# Nanobody mutations at a Bacillus phosphatase-domain interface

The target is the tyrosine specific protein phosphatases domain-containing protein from the Bacillus cereus group.

Target sequence: MELIILSQEQAIHFRPVKGNKTVLIRIHDPNEIVKTPVFEELFDDIVHLTFHDVVPKEYLPSNIKYFELSHADRVISFVNDYIDAHTIVIHCHAGISRSPALAIGIAWIIKNDYLQNKILESGKYIPNPHVLNVMAEALGVRETKKNIISKYREVEVDLDKQDIEIEF

Starting nanobody (VHH), numbered sequentially along the chain: EVQLVESGGGLVQAGGSLRLSCVASGIDIELFLMAWYRQPPGNERDWVATIHDRRTLYADSVKGRFTVSRDNAKNTLYLQMNSLEPEDTATYYCWDEYSKIWGQGTLVTVSS

In silico complex, binder last:
Amino acid sequence: MELIILSQEQAIHFRPVKGNKTVLIRIHDPNEIVKTPVFEELFDDIVHLTFHDVVPKEYLPSNIKYFELSHADRVISFVNDYIDAHTIVIHCHAGISRSPALAIGIAWIIKNDYLQNKILESGKYIPNPHVLNVMAEALGVRETKKNIISKYREVEVDLDKQDIEIEF
Amino acid sequence: EVQLVESGGGLVQAGGSLRLSCVASGIDIELFLMAWYRQPPGNERDWVATIHDRRTLYADSVKGRFTVSRDNAKNTLYLQMNSLEPEDTATYYCWDEYSKIWGQGTLVTVSS
């Protein structure tokens, strides 16, 4: 199985390879006007997820949609239905935060450390740590993946103290 | 309602340095993916650097020379540009991924 991580613009113009079973996972912002891929009918299936590219903090605007366990369950179900696919294409808007995090989560579903490490070691991405954490929770792998998650996880502020800020 | 205001552009000799600023209002830049783009004269906008939650990513053409950072207390995004080359001549734009808002740009001219 191959994982391809794209920006939205790249995904809109992506042509699936003839003879390769290819599915697409699309990540959208809420209220986005969704553009149809040029070669939409060449994908064997397409799933849509809608959530903002954020990490939960003490305060966020009320209209923010987080990646949740329900999104993770949809991804797990979709990947299991297409475990025989040659290619999974994943995109978000920029192709650097949400979609790489979900691609790592997919590598965890299929238990493929090579695909996980290829994404992590590429130097092309800054995976969203909240997406990683929710995927790990849904799969029951938080303890085994904690070192990966901690590289990208924001240090939680102790709300009782509220005076601790960590900069890198 | 969201506003991004870039400043710090100007004329600089090759090998020189500049620091660009982007002051944001109407959003908290700590929460969202922020980026710098540049538009060379007569060309399309090119991605330069991204910052999201203390994590940074750079275009290959600027890696090692440019540093993106922010001051959350001032709600300000920075681009430190070192070892400037004539190819870095462009209008530099601040971008907010959440609101899909561009700043108005600041011109950087690098003379040889």

All structures and effects on binding come from computational prediction rather than measurement.

## Contacts across the three CDRs

Step 1 introduces D28P into CDR1 of the starting nanobody, the first template, where D28 has no consistent contact with the target. The mutation is predicted to weaken binding and is dropped. The variant cannot be placed reliably on the target, which the contacts do not explain.

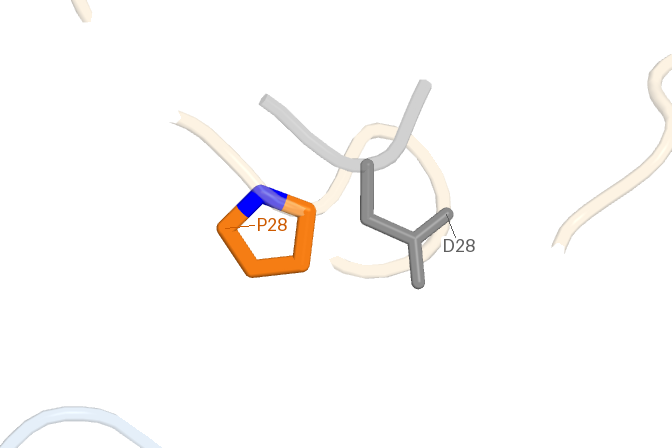
D28P, with the old side chain gray and the new one orange; target residues, blue in close-ups, are too distant to be drawn here. These views use one predicted model apiece and draw its polar contacts as dashes; the text follows the consensus of the predictions, so the two can differ.

Step 2 makes K100E in CDR3, where the lysine forms a salt bridge with target D29 and lies against target H93. The variant scores below the template, so K100 stays. No dependable binding mode emerges, probably because the charge reversal turns attraction to target D29 into repulsion.

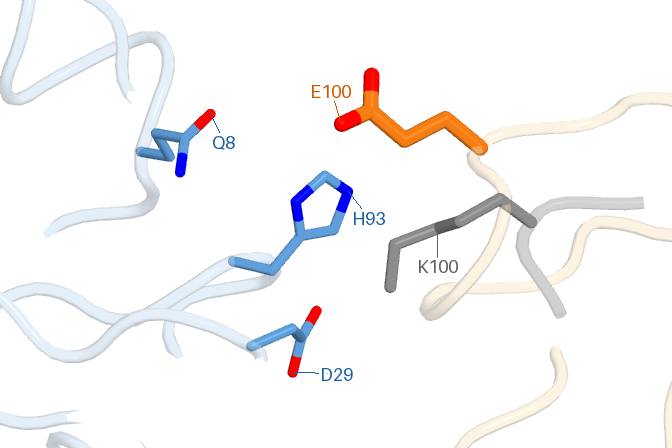
K100E beside target Q8, D29 and H93.

In step 3, H52F replaces a CDR2 histidine that touches target D53 and hydrogen bonds to target S97. Predicted affinity is higher, and H52F enters the template. The phenylalanine rests against target D53, V54 and S97, while the nanobody shifts and its R55 loses hydrogen bonds to the backbone of target I126 and P127. A larger, nonpolar ring may fill this site well enough to outweigh the lost polar contacts.

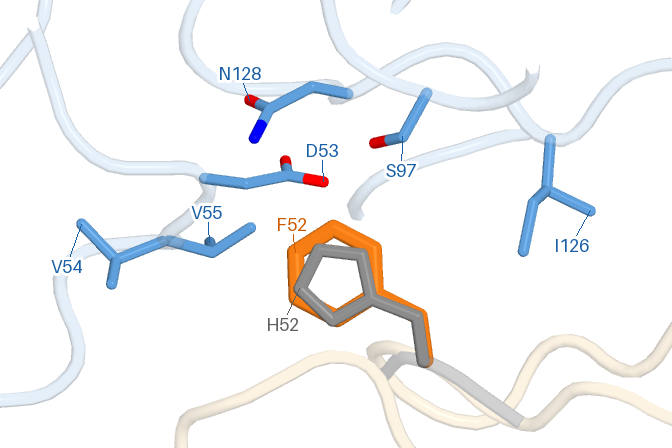
H52F among target D53, V54, V55, S97, I126 and N128.

Step 4 tests Y98L in CDR3, whose tyrosine contacts target H52 and I64 and hydrogen bonds to target N63. The predicted loss is large, and Y98 is retained. The variant has no well-defined position on the target. Leucine lacks both the broad ring and the hydroxyl, suggesting that hydrophobicity alone is insufficient here.

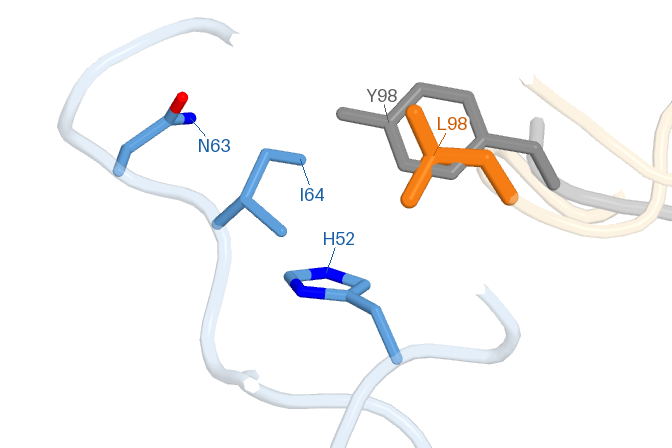
Y98L with target H52, N63 and I64.

Step 5 combines L31F in CDR1, where leucine touches target K57 and L60, with Y98F, at the tyrosine facing target H52, N63 and I64. The pair scores below the template and is discarded. Both phenylalanines keep their predecessors' packing partners, but the hydrogen bond to target N63 disappears, and binder R54 loses contact with target V155. Either the missing hydroxyl or the added bulk in CDR1 could be responsible.

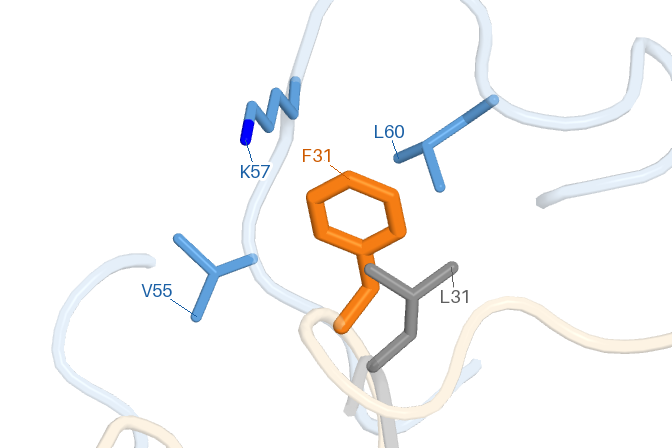
L31F near target V55, K57 and L60.

## Around target E154, H93 and V54

Step 6 pairs D28P, at a position still without a steady partner, with D53L in CDR2, where the aspartate touches target V55. Together they are predicted to strengthen binding, and both join H52F in the template. Binder L53 meets target P129 and E154, while P28 only grazes target Y59 and L60. As the nanobody repositions, its L31 reaches target Y59 and its R54 target E154, whereas its T50 leaves target I96 and its F52 leaves target V54. Leucine plausibly suits a neighboring proline and glutamate better than aspartate does, although this step alone cannot assign credit.

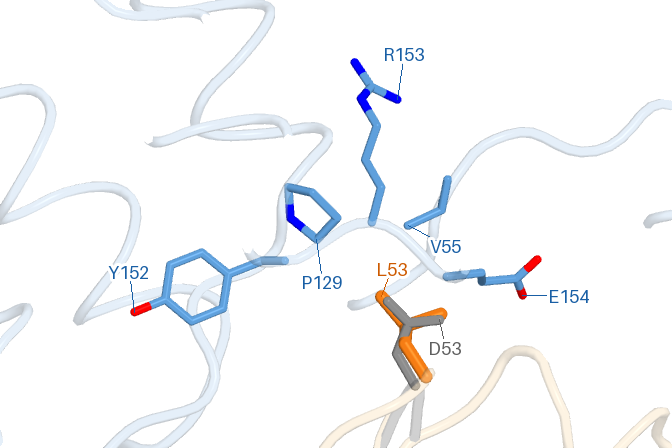
D53L amid target V55, P129, Y152, R153 and E154.

Step 7 applies E97Q to a CDR3 glutamate that lies against target H93 and hydrogen bonds to it. Predicted affinity is much lower, and the template keeps E97. In a shifted complex, the glutamine instead hydrogen bonds to target D53. Since the two side chains are similar in size, the carboxylate itself appears to matter.

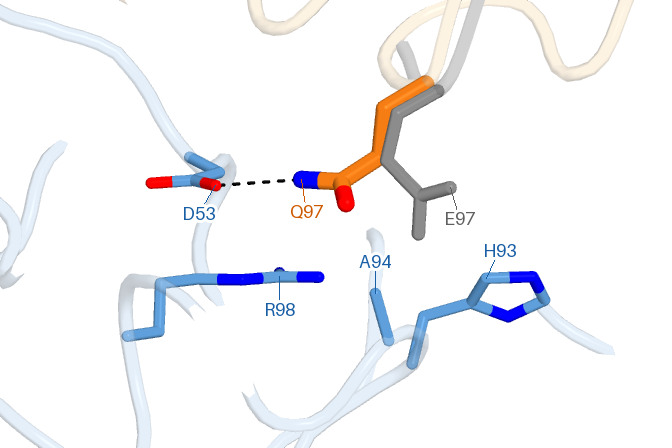
E97Q with target D53, H93, A94 and R98.

In step 8, F32L changes a CDR1 phenylalanine seated against target V54 and L60. The variant scores far below the template and is set aside. Leucine only brushes target V54, the nanobody moves, and its L31 loses target L60. The ring's size is probably needed to span this hydrophobic patch.

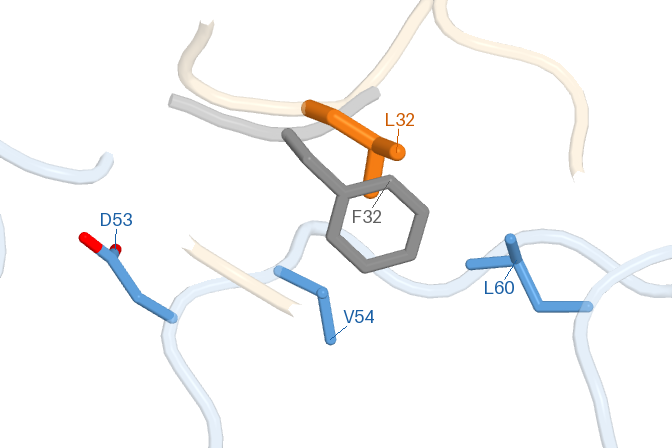
F32L next to target D53, V54 and L60.

## Around target I126 and Y59

Step 9 makes R55S in CDR2. The arginine contacts target I126, K151 and Y152 and hydrogen bonds to the backbone of that lysine, close to its positive charge. The result is a predicted gain, and R55S is carried forward. Serine touches only target I126, but the complex rearranges so that binder R54 hydrogen bonds to the backbone of target S150 and lies along target Y152 and R153. The small, neutral residue may relieve repulsion and leave room for its neighbor to engage.

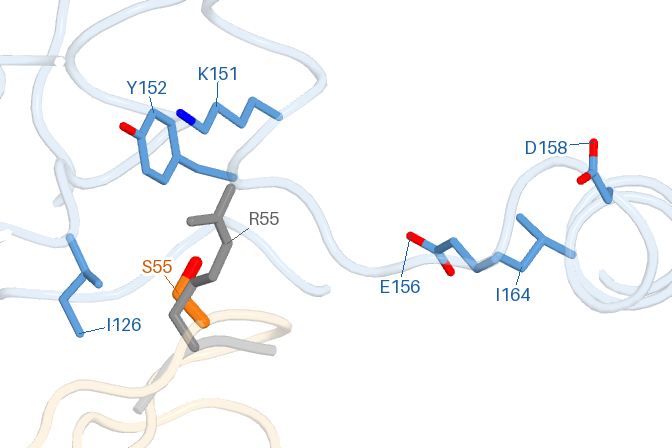
R55S with target residues including I126, K151 and Y152.

Step 10 tests the reversion P28D, with the CDR1 proline now resting on target Y59. Predicted affinity is essentially unchanged, and the template keeps P28. Aspartate makes only marginal contact with target Y59; binder F52 loses target I126 and N128, and binder R54 loses its bond to target S150. Proline seems dispensable in this background, which points to D53L as the likelier source of the gain in step 6.

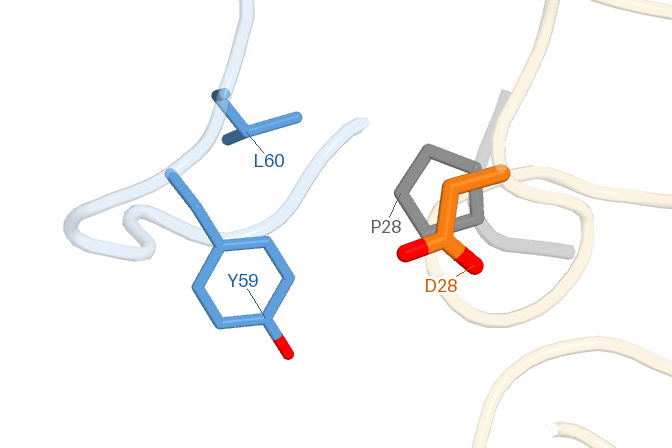
P28D beside target Y59 and L60.

Step 11 introduces F52T in CDR2, where the ring sits against target S97, I126 and N128. This is predicted to weaken binding greatly, so F52 remains. The variant finds no reliable orientation. Threonine is probably too small for a space that histidine and phenylalanine can both occupy.

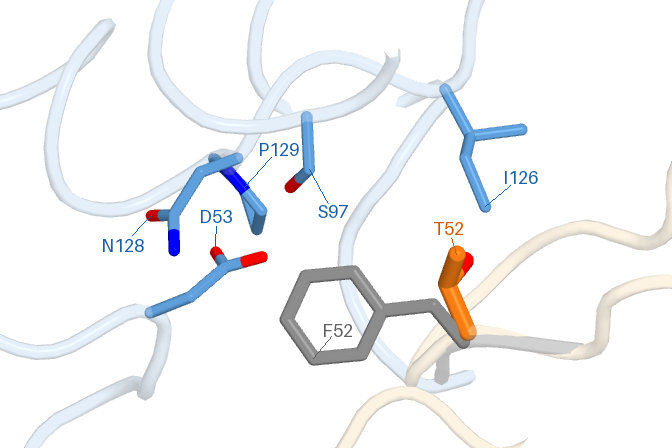
F52T overlaid on the template's pose, with target D53, S97, I126, N128 and P129.

## CDR1 and CDR3 near target I96, I64 and L60

Step 12 combines L33D in CDR1 with Y98I in CDR3. The leucine lightly touches target D53, I96 and S97, and the tyrosine contacts target H52 and I64. The pair scores far below the template and is not adopted. Its placement on the target is uncertain. Losing the ring echoes step 4, but a new negative charge near target D53 could also contribute, and the effects cannot be separated.

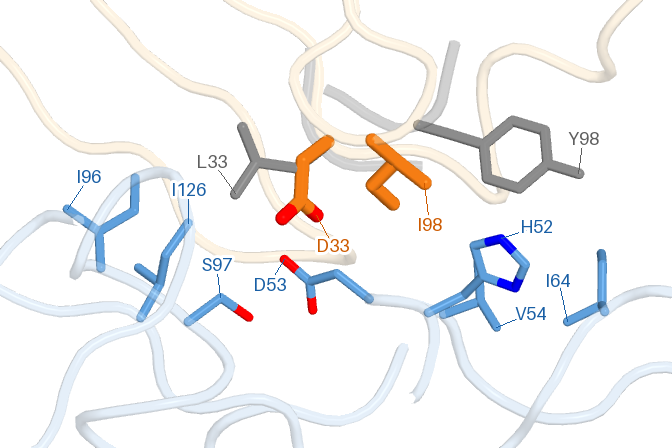
Y98I and L33D overlaid on the template's pose, with target residues including H52, D53, I64, I96 and S97.

In step 13, F32Y adds a hydroxyl to the CDR1 ring lying on target V54 and L60. A predicted loss follows, and F32 stays. Tyrosine keeps both partners, although binder R54 no longer bonds to the backbone of target S150. The ring seems to preserve the packing that leucine lost, while the hydroxyl may be poorly suited to these nonpolar surroundings.

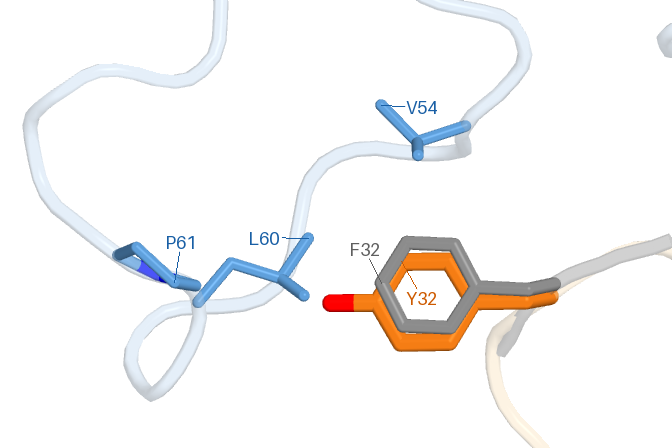
F32Y with target V54, L60 and P61.

## CDR2 and CDR3 near target E154, D29 and I126

Step 14 makes L53D in CDR2 and K100L in CDR3. Binder L53 contacts target V55, P129 and E154, while binder K100 pairs with target D29, touches target H93 and lies near the like-charged target R98. Predicted affinity is far lower, and neither mutation is kept. The new aspartate sits against the negative target E154, and the new leucine retains target H93 without the salt bridge. Binder E97 gains a salt bridge to target R98 but also meets the like-charged target D53. Binder F52 loses target I126, and binder R54 loses target S150 and Y152. Poorer charge matching at either mutated site could account for the loss.

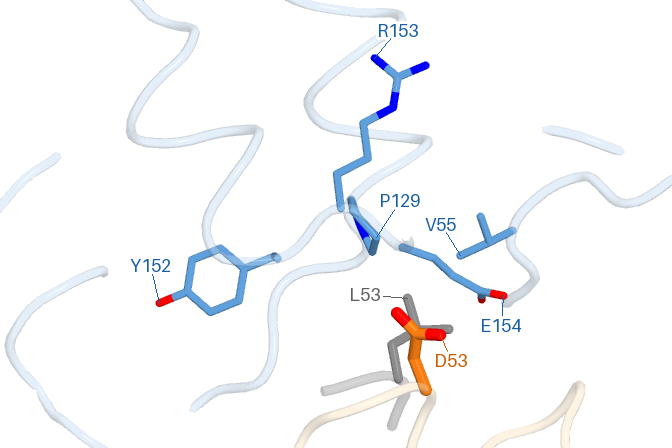
L53D among target V55, P129, Y152, R153 and E154.

Step 15 tests S55P at the CDR2 serine that touches target I126. The mutation brings a large predicted loss and is dropped. No trustworthy arrangement of the complex is found. Because both arginine and serine allow one, proline's constrained backbone and missing amide hydrogen may distort the loop.

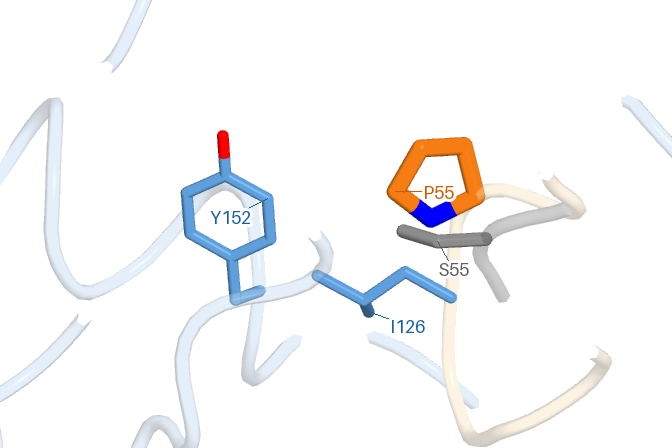
S55P overlaid on the template's pose, with target I126 and Y152.

## The interface as a whole

The best design is the template from step 9, carrying D28P, H52F, D53L and R55S. It scores far above the starting nanobody, and its interface is confidently predicted.

Final sequence: EVQLVESGGGLVQAGGSLRLSCVASGIPIELFLMAWYRQPPGNERDWVATIFLRSTLYADSVKGRFTVSRDNAKNTLYLQMNSLEPEDTATYYCWDEYSKIWGQGTLVTVSS

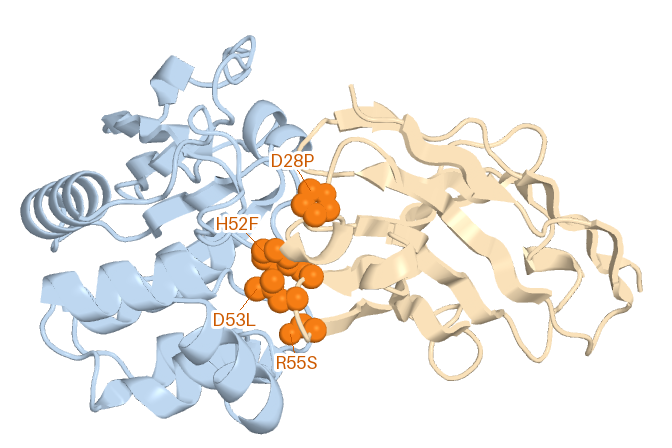
The final complex, with the target pale blue, the binder pale orange and side chains that differ from the start as orange spheres.

The predictions favor aromatic side chains at three binder positions: phenylalanine at 32 against target V54 and L60, phenylalanine at 52 against target S97, I126 and N128, and tyrosine at 98 against target H52 and I64. In CDR3 they also favor glutamate at 97, hydrogen bonded to target H93, and lysine at 100, paired with target D29. In CDR2, a nonpolar residue at 53 appears to suit target V55 and P129, and serine at 55 seems to let binder R54 lie along target S150 to V155. Binder position 28 accepts either proline or aspartate in the final background.

The predictions disfavor smaller, nonaromatic replacements for the three rings, a ring hydroxyl at binder position 32, a neutral amide at 97, a negative charge at 100 and proline at 55. Acidic residues at binder positions 33 and 53, near target D53 and E154 respectively, also look unfavorable, although that evidence comes only from paired mutations.